Side-Chain Changes in a Minibinder Against Cytochrome C

The target is cytochrome C from an unclassified Sulfurospirillum.

Target sequence: MKKIVFLALFCSLLFSSVNADDITGEMVYARKLKNACHVKGDFFSKKHTQQEWKTLYESGKLFQEIEKNCPDIESIKEEHLNHLFEFLFKYAKDTDKIPLC

Starting binder sequence: SEELRRRVREAAQRIRDLADAAKNVEELLKVYELLIQAARNAGFTQLAEALSKSLKEIEDIEAESPPTPDVERDEIRILRRNIKQNADVLEAQ

Here is the predicted structure of the unmutated complex.
Amino acid sequence: MKKIVFLALFCSLLFSSVNADDITGEMVYARKLKNACHVKGDFFSKKHTQQEWKTLYESGKLFQEIEKNCPDIESIKEEHLNHLFEFLFKYAKDTDKIPLC
Amino acid sequence: SEELRRRVREAAQRIRDLADAAKNVEELLKVYELLIQAARNAGFTQLAEALSKSLKEIEDIEAESPPTPDVERDEIRILRRNIKQNADVLEAQ
């Protein structure tokens, strides 16, 4: 019993270590949005709550929403758009988090 | 073992020092490769695979168009922070 509980806690710590990544979203924002729109990350991320960003992404309207405030933006391939969503979600209006970029 | 933990701690510290010394994105991406190698050498396969996937995606982004100087400064800060965070993750394994 005690050994099984300790192993489960240890495995949980290892699993948490594997989730150490949202850098790709920050890099996508810097290269795709800031390069084109010249605005800091919180300008976009704070426009919507986490739920609103999720709805836009799941309905396929995320890029259209970005274009509203950045008409010169180049297309973003789906893989990068997913990472951009993760960035906007992490730093959304209803979070206390402020992005570096 | 204790020897593995010591080697991992030493690798993590070297990686932090290199990230602080790096002057541009290219150098930071090389430090990122060293971080991946340290994870592989320690047998932390899931961490190494996650870092490798992230590095490949970053490299694809970096290959598409050149950054403005302002964006490049942001990329340096983002990469340095992330490498140091992942060195902490490596050491905590």
């Amino acid at each position: 019993m005690k050994k099984i509980v300790f192993l489960a806690l240890f495995c949980s710590l290892l699993f948490s270590s594997v989730n150490a990544d949202d850098i790709t979203g920050e890099m996508v924002y810097a290269r795709k949005l800031k390069n084109a729109c010249h605005v800091k990350g919180d300008f976009f991320s704070k426009k919507h709550t986490q739920q609103e960003w999720k709805t836009l992404y799941e309905s396929g309207k995320l890029f259209q929403e970005i274009e509203k405030n950045c008409p010169d933006i180049e297309s973003i391939k789906e893989e990068h758009l997913n990472h951009l969503f993760e960035f906007l979600f992490k730093y959304a209006k209803d979070t206390d988090k402020i992005p570096l970029c | 073992s204790e020897e593995l933990r010591r080697r991992v701690r030493e690798a993590a510290q070297r990686i932090r020092d290199l990230a602080d010394a790096a002057k541009n994105v290219e150098e930071l991406l090389k430090v990122y490769e060293l971080l991946i190698q340290a994870a592989r050498n320690a047998g932390f396969t899931q961490l190494a695979e996650a870092l490798s996937k992230s590095l490949k995606e970053i490299e694809d982004i970096e290959a598409e168009s050149p950054p403005t100087p302002d964006v490049e400064r942001d990329e340096i800060r983002i990469l340095r922070r992330n490498i140091k965070q992942n060195a902490d993750v490596l050491e905590a394994q």

All structures and all shifts in binding described below were computed, not measured in the lab.

1. When A50T/E75A was introduced into the starting design, which served as the first baseline, predicted binding to the target declined sharply. Position 50 lies in the binder's helix 3 and position 75 in helix 4. E75 had packed against the target's M27 and R31 and formed a salt bridge with R31; A75 kept only the M27 packing. T50, like A50 before it, made only a glancing contact. Alanine carries no charge to pair with R31, which probably contributed, though the two changes were not separated. The baseline stayed as it was.

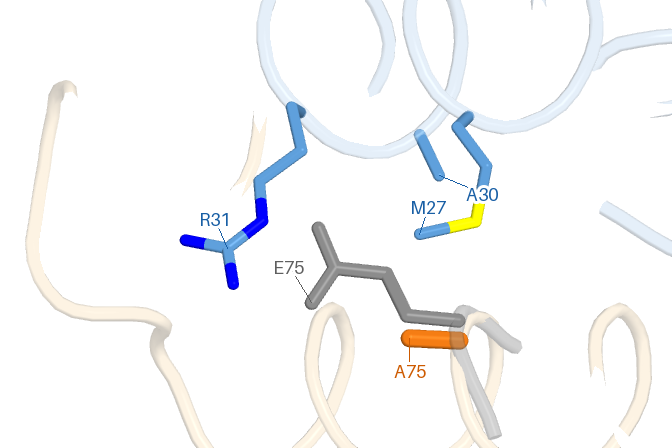
Close-up of E75A, with the old side chain in gray, the new one in orange and the target's M27, A30 and R31 in blue. Here and below, any dashes link polar atoms that lie close in one sampled model; the text goes by what most predictions agree on, which may be fewer bonds.

2. For the binder in complex with the target, the E64Y/I78K variant was predicted to be strongly affinity-reducing. In the baseline, E64 in helix 3 formed a salt bridge with the target's K32, while I78 in helix 4 packed against I23, E26, M27, L100 and C101. The model found no trustworthy placement for the variant, so there were no new contacts to compare. Lysine would bring a charge to a spot where isoleucine had made nonpolar contacts, a plausible source of trouble. The variant was set aside.

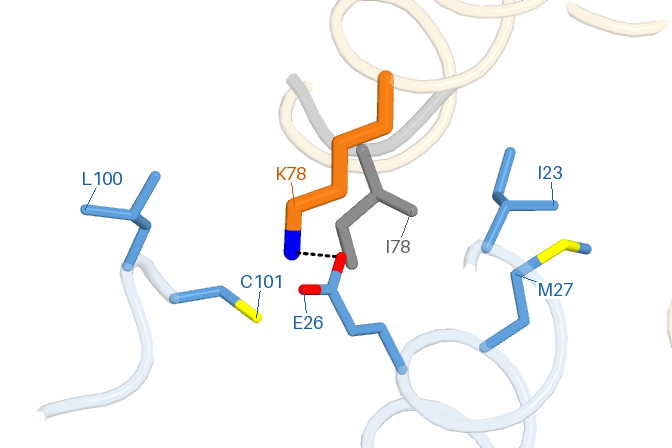
Close-up of I78K with the target's I23, E26, M27, L100 and C101.

3. The outcome of E75W/L79P for engagement of the target was a large predicted loss. Both positions are in helix 4. W75 still packed against the target's M27 and R31, but the salt bridge that E75 had made with R31 was gone. L79 had packed against I23 and M27; P79 reached only M27. Tryptophan offers bulk but no negative charge for R31, which may be part of the reason. The baseline did not change.

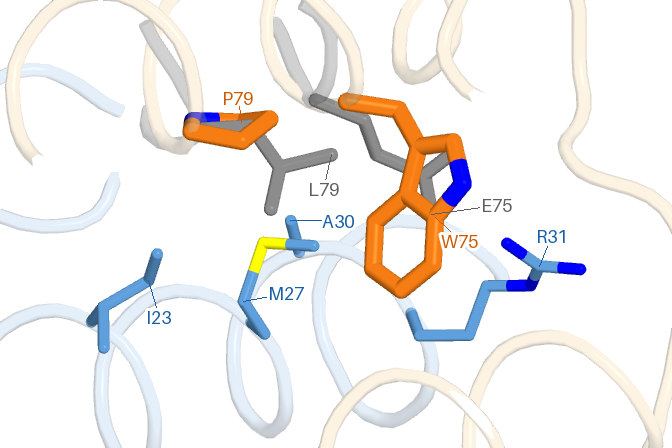
Close-up of E75W and L79P with the target's I23, M27, A30 and R31.

4. As a variant of the baseline, E75A/I78L was predicted to be a weaker binder of the target. A75 lost the salt bridge with the target's R31 and only grazed M27. L78 still packed against E26, M27 and L100, but no longer against I23 or C101. E64 gained a hydrogen bond to the target's H80, which evidently did not make up the difference. The missing charge at 75 again offers a likely explanation, although position 78 changed too. The baseline was kept.

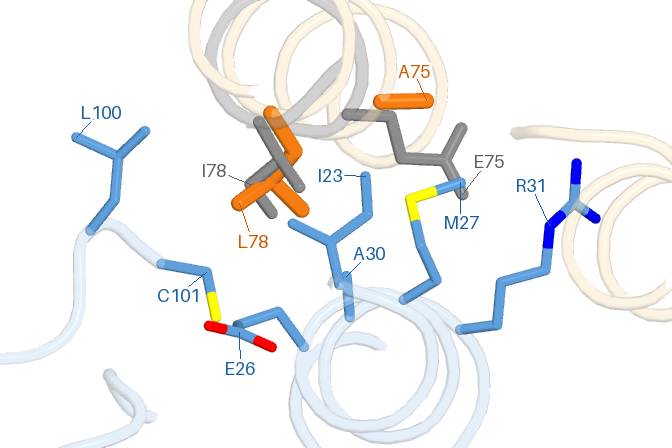
Close-up of I78L and E75A with the target's I23, E26, M27, A30, R31, L100 and C101.

5. E57N/I78H: predicted binding held steady versus the baseline. E57, in helix 3, had contacted the target's T24 while sitting near E79, a residue of like charge. N57 packed against T24 and H83. H78 kept its packing on L100 and C101 but lost I23, E26 and M27. Removing the like-charge pair at 57 may have offset the lost packing at 78. With no predicted gain, the variant was not carried forward.

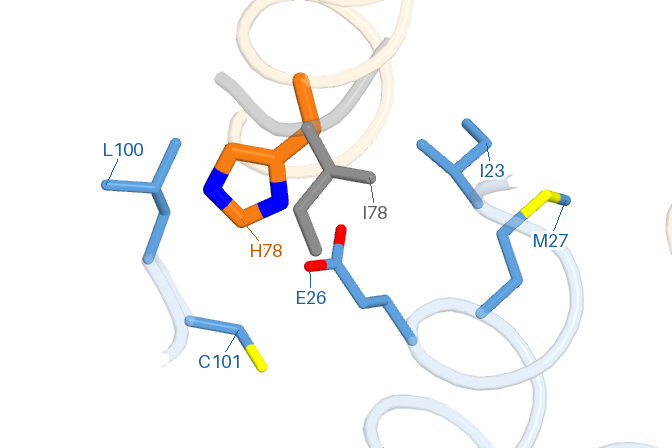
Close-up of I78H with the target's I23, E26, M27, L100 and C101.

6. Swap in D70N/L79F and the binder ended up, by prediction, a much weaker binder. Both positions are in helix 4. D70 had formed a salt bridge with the target's K34; N70 had no lasting contact. That same bridge was absent from the previous variant, which held steady, so its loss alone is a doubtful explanation. F79 kept I23 but lost M27, and the binder's I61 lost M27 and V28. The bulkier aromatic ring may have fitted poorly here. The baseline remained in place.

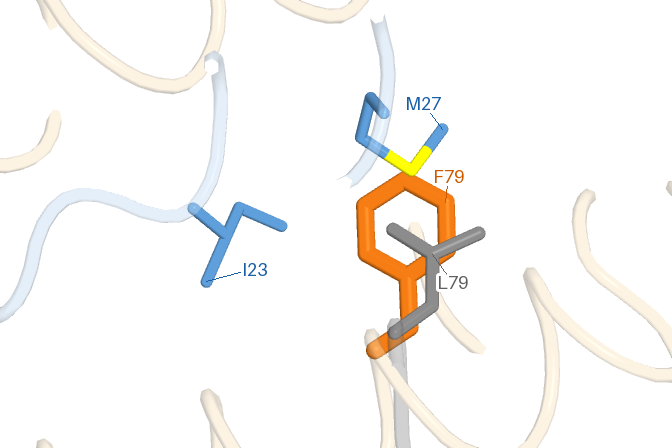
Close-up of L79F with the target's I23 and M27.

7. When S65A/R77H was introduced into the baseline, predicted binding to the target declined. S65 sits in the loop between helices 3 and 4, and its backbone hydrogen bond to the target's R31 survived the change, since it did not depend on the side chain. In helix 4, the side chain of R77 had bonded to the backbone of L100; H77 merely brushed that residue. T68 also lost its backbone bond to N35. These contacts suggest candidates but do not settle the cause. The variant was dropped.

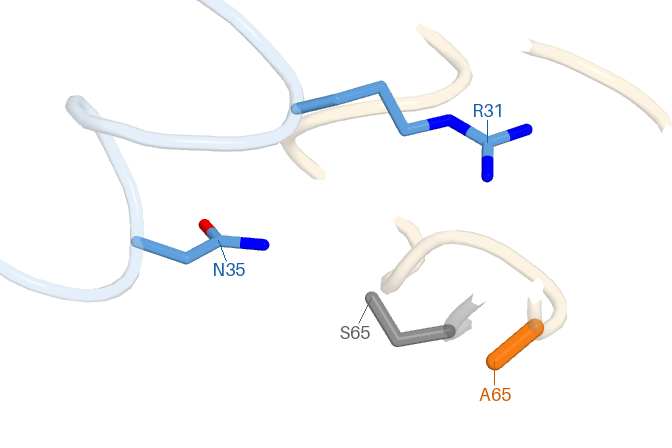
Close-up of S65A with the target's R31 and N35.

8. For the binder in complex with the target, E62P/I78N was predicted to be an affinity-neutral change. E62, in helix 3, had made a salt bridge and a backbone hydrogen bond with the target's R31; P62 touched R31, K32 and H80 only lightly. N78 packed against E26 alone. The binder also shifted on the target, and D60 formed a salt bridge with K77. That new pairing of opposite charges may have helped to balance the losses. The baseline was retained.

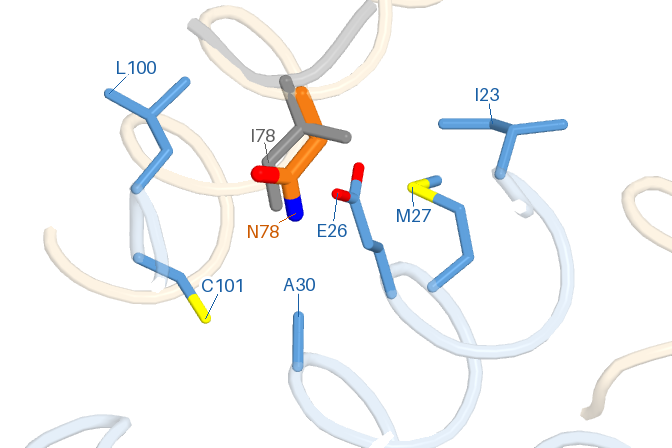
Close-up of I78N with the target's I23, E26, M27, A30, L100 and C101.

9. The outcome of I61R/E75L for engagement of the target was a large predicted loss. In the baseline, I61 in helix 3 packed against the target's M27, V28, R31 and H80, and E75 held its salt bridge with R31. No reliable bound pose emerged for the variant, so its contacts cannot be read. Arginine at 61 would bring a positive charge near the target's own R31, while leucine at 75 would remove a negative one, a combination likely to be unfavorable. The variant went no further.

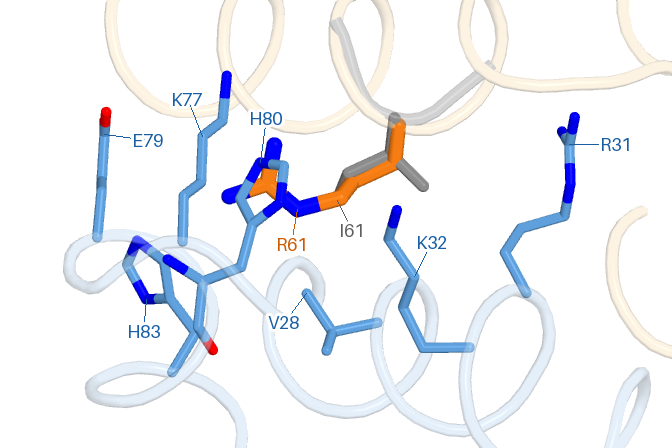
I61R laid onto the earlier design's pose, with the target's V28, R31, K32, K77, E79, H80 and H83.

10. As a variant of the baseline, S54R/T68L was predicted to be a stronger binder of the target. S54, in helix 3, had hydrogen-bonded to the target's D21; R54 packed against I23 instead. L68, in the loop, kept its backbone bond to N35 and added packing on that residue. D60 also gained a salt bridge with K77. The larger side chains may have provided more contact surface, but the pair was not separated. This variant became the new baseline.

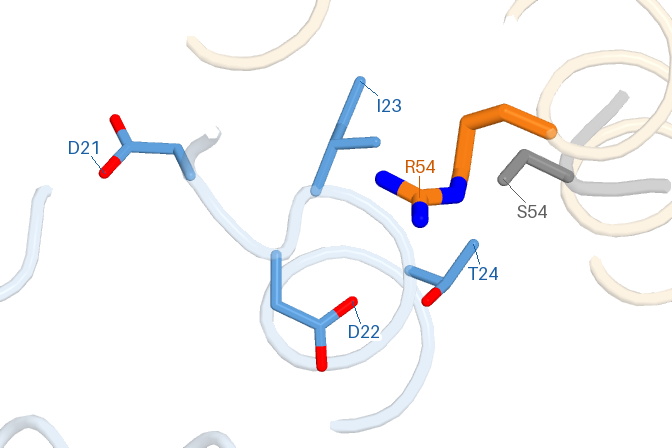
Close-up of S54R with the target's D21, D22, I23 and T24.

11. E57K/D74N: predicted binding deteriorated greatly versus the baseline. K57 packed against the target's T24 and H83, where E57 had only skimmed them. D74, in helix 4, had formed a salt bridge with K34 and packed against C101; N74 made just slight contact with A30 and K34. Asparagine has no charge to pair with K34, so the change at 74 may have outweighed the added packing at 57. The S54R/T68L design remained the baseline.

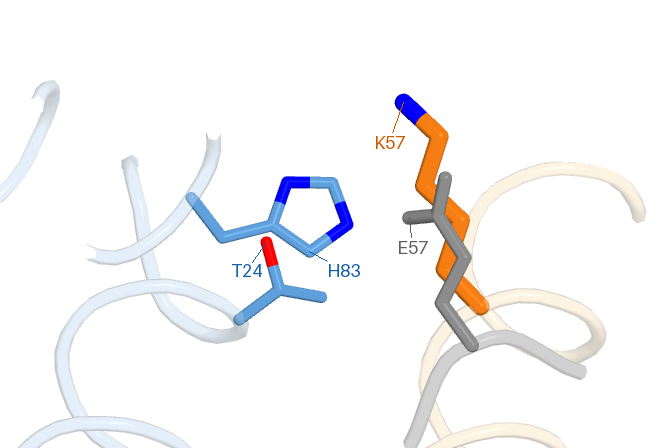
Close-up of E57K with the target's T24 and H83.

12. Swap in E62M/L68T and the binder ended up, by prediction, a stronger binder. M62 gave up the salt bridge with the target's R31 but kept the backbone hydrogen bond to it, and packed against both M27 and R31. T68 kept its backbone bond to N35 without the packing. Elsewhere, R54 gained a side-chain bond to the backbone of N19. Methionine's long, nonpolar side chain probably suits M27. This became the new baseline, with position 68 back to its starting threonine.

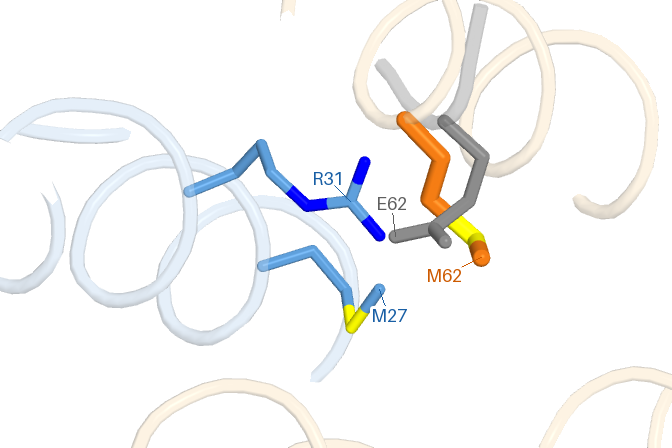
Close-up of E62M with the target's M27 and R31.

13. When I58A/V71A was introduced into the baseline, predicted binding to the target declined sharply. I58, in helix 3, had packed against the target's I23 and M27; A58 touched T24 and M27 only faintly. V71, in helix 4, had packed against A30, K34 and N35; A71 barely reached A30 and N35. R54 picked up a salt bridge with D22, but that was not enough. Alanine is probably too small to fill either place. The baseline was unchanged.

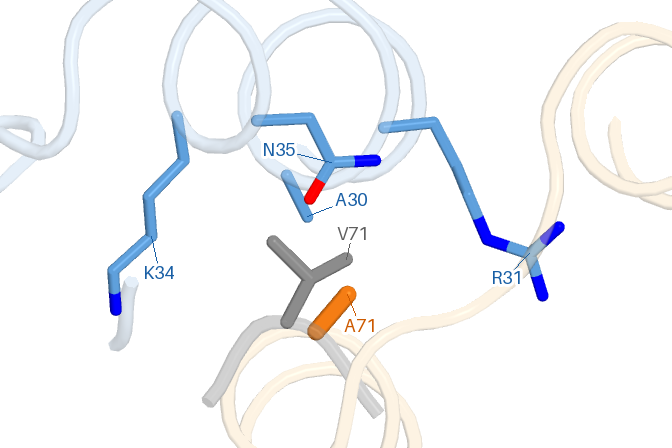
Close-up of V71A with the target's A30, R31, K34 and N35.

14. For the binder in complex with the target, R54Y/S65T was predicted to be an affinity-neutral change. R54 had packed against the target's I23 and bonded to the backbone of N19; Y54 packed against A20, D21 and D22. T65 kept the backbone bond to R31 and added a hydrogen bond to K32. Meanwhile, R81 lost its salt bridge with E26. The new contacts may simply have balanced the lost ones. The baseline was kept.

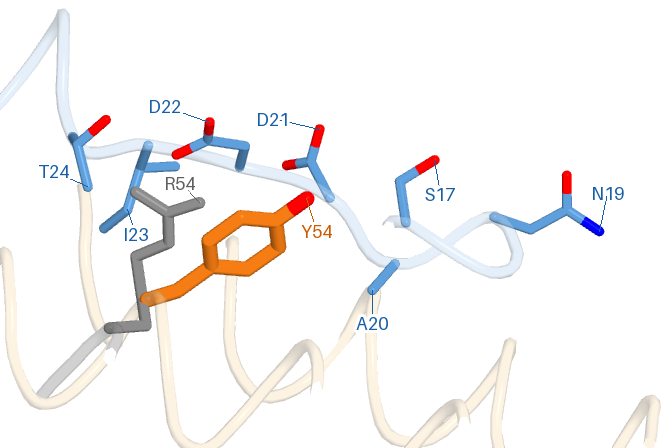
Close-up of R54Y with the target's S17, N19, A20, D21, D22, I23 and T24.

15. The outcome of P67V/E75G for engagement of the target was a large predicted loss. P67, in the loop, had packed against the target's R31, and V67 scarcely met it. G75 lost the salt bridge with R31 and most of the contact with M27. The backbone bonds from P66 and T68 to N35 disappeared as well. Glycine offers neither charge nor bulk at 75, which probably mattered, but position 67 may have contributed. The variant was rejected.

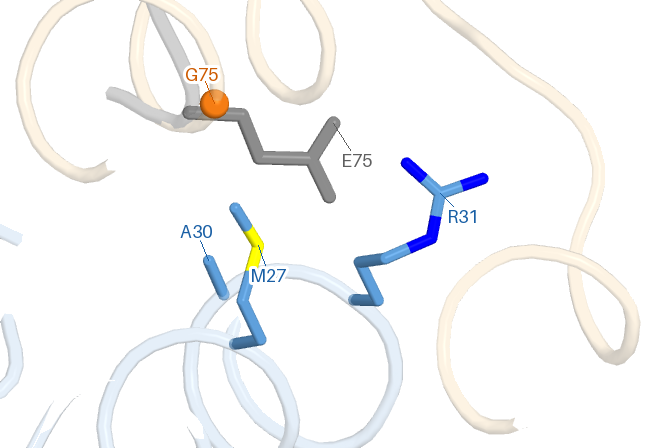
Close-up of E75G with the target's M27, A30 and R31.

16. As a variant of the baseline, I61Y/S65E was predicted to be a much weaker binder of the target. Y61 still packed against M27, V28, R31 and H80, losing only T24. E65 formed a salt bridge with the target's K32, but the neighboring E64 lost its own. The binder shifted on the target, and M62 no longer packed against R31. Tyrosine's larger ring may have forced that shift. The baseline stood.

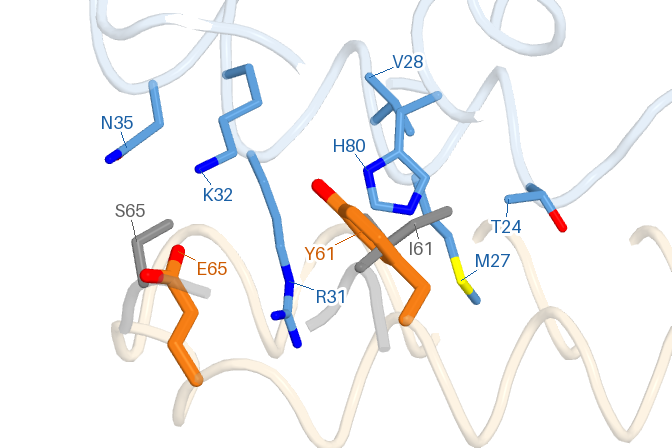
Close-up of I61Y and S65E with the target's T24, M27, V28, R31, K32, N35 and H80.

17. I61D/P67S: predicted binding deteriorated greatly versus the baseline. D61 kept contact only with the target's H80, through packing and a hydrogen bond, and lost T24, M27, V28 and R31. S67 replaced the proline's packing on R31 with a hydrogen bond. A short, charged side chain at 61 probably cannot replace isoleucine's broad nonpolar contact. The variant was not adopted.

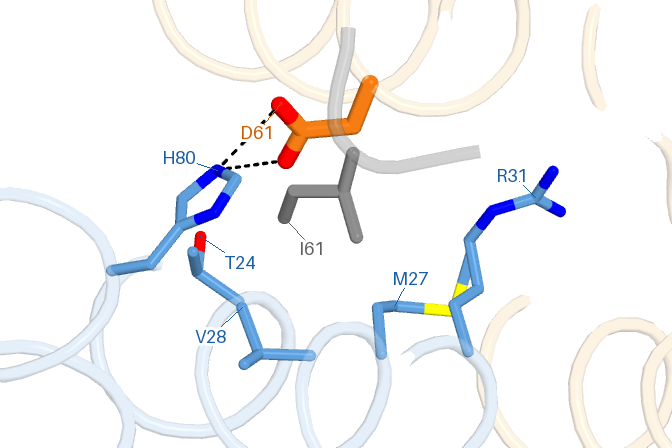
Close-up of I61D with the target's T24, M27, V28, R31 and H80.

18. Swap in A50V/R77K and the binder ended up, by prediction, binding just like the baseline. V50 lost A50's packing on the target's V18. K77 lost the hydrogen bond to the backbone of L100 and only skimmed that residue, and R54 lost its bond to N19. Lysine does keep arginine's positive charge, but the contacts do not explain why these losses cost so little. The baseline did not move.

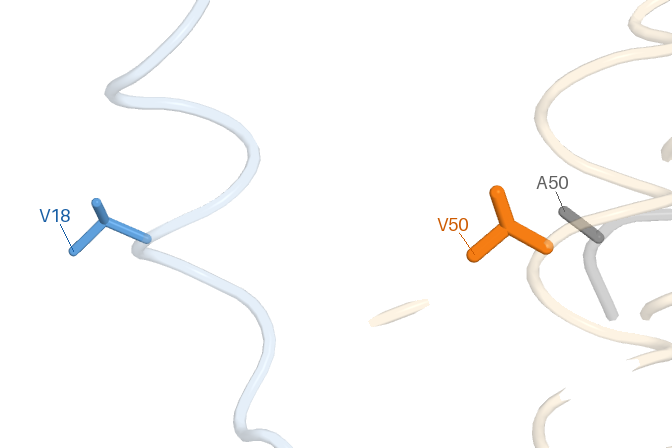
Close-up of A50V with the target's V18.

19. When E64Q/E75W was introduced into the baseline, predicted binding to the target declined. Q64 hydrogen-bonded to R31, K32 and H80, but the salt bridge with K32 was gone. W75 packed against M27 and R31 and bonded to the backbone of M27, yet lost its salt bridge with R31. Each change removed a negative charge that had faced a positive one, a likely reason for the decline. The baseline was kept.

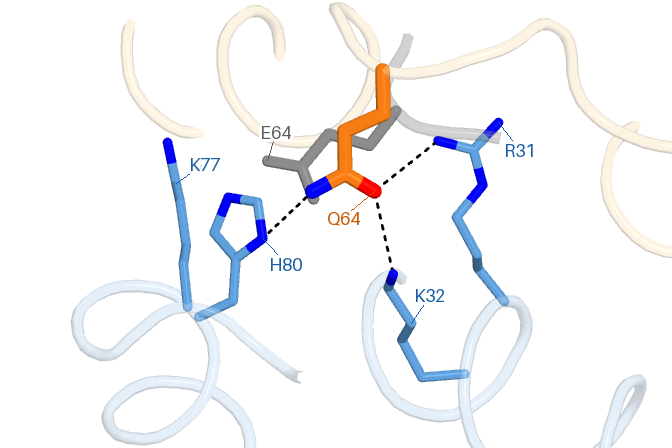
Close-up of E64Q with the target's R31, K32, K77 and H80.

The overall best was therefore the E62M/L68T variant from paragraph 12. It differs from the starting design by S54R/E62M and was predicted to bind far better.

Final binder sequence: SEELRRRVREAAQRIRDLADAAKNVEELLKVYELLIQAARNAGFTQLAEALSKRLKEIEDIMAESPPTPDVERDEIRILRRNIKQNADVLEAQ

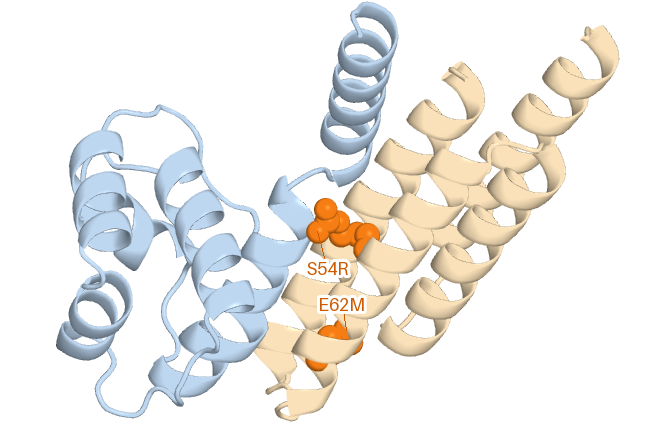
The whole final complex, with the target in pale blue, the binder in pale orange and the side chains that differ from the start as orange spheres.

What does this target want from a binder? The predictions favor a nonpolar strip flanked by acidic side chains. In the strip, I61 meets the target's T24, M27, V28, R31 and H80. Arginine, tyrosine and aspartate there all accompanied large predicted losses, so isoleucine is worth keeping. I58 and V71 seem to need more bulk than alanine, though they were tested only together. L79 is best left alone, since neither proline nor phenylalanine fared well. Methionine at 62 appears to suit M27.

The acidic residues face the target's basic ones: E75 faces R31, E64 faces K32 and D74 faces K34. Every replacement at these positions came with a predicted decline, and E75 failed as alanine, tryptophan, leucine and glycine. Each had a partner change, so the evidence is consistent rather than conclusive.

Other positions are more forgiving. At 54, arginine came with a gain and tyrosine then held steady. At 78, histidine and asparagine were tolerated in their pairings, while lysine accompanied a large loss. Position 68 took leucine or threonine. At 67, proline is the cautious choice, because both replacements came in poor pairs. Above all, the predictions advise against removing the acidic partners or putting charge into the nonpolar strip.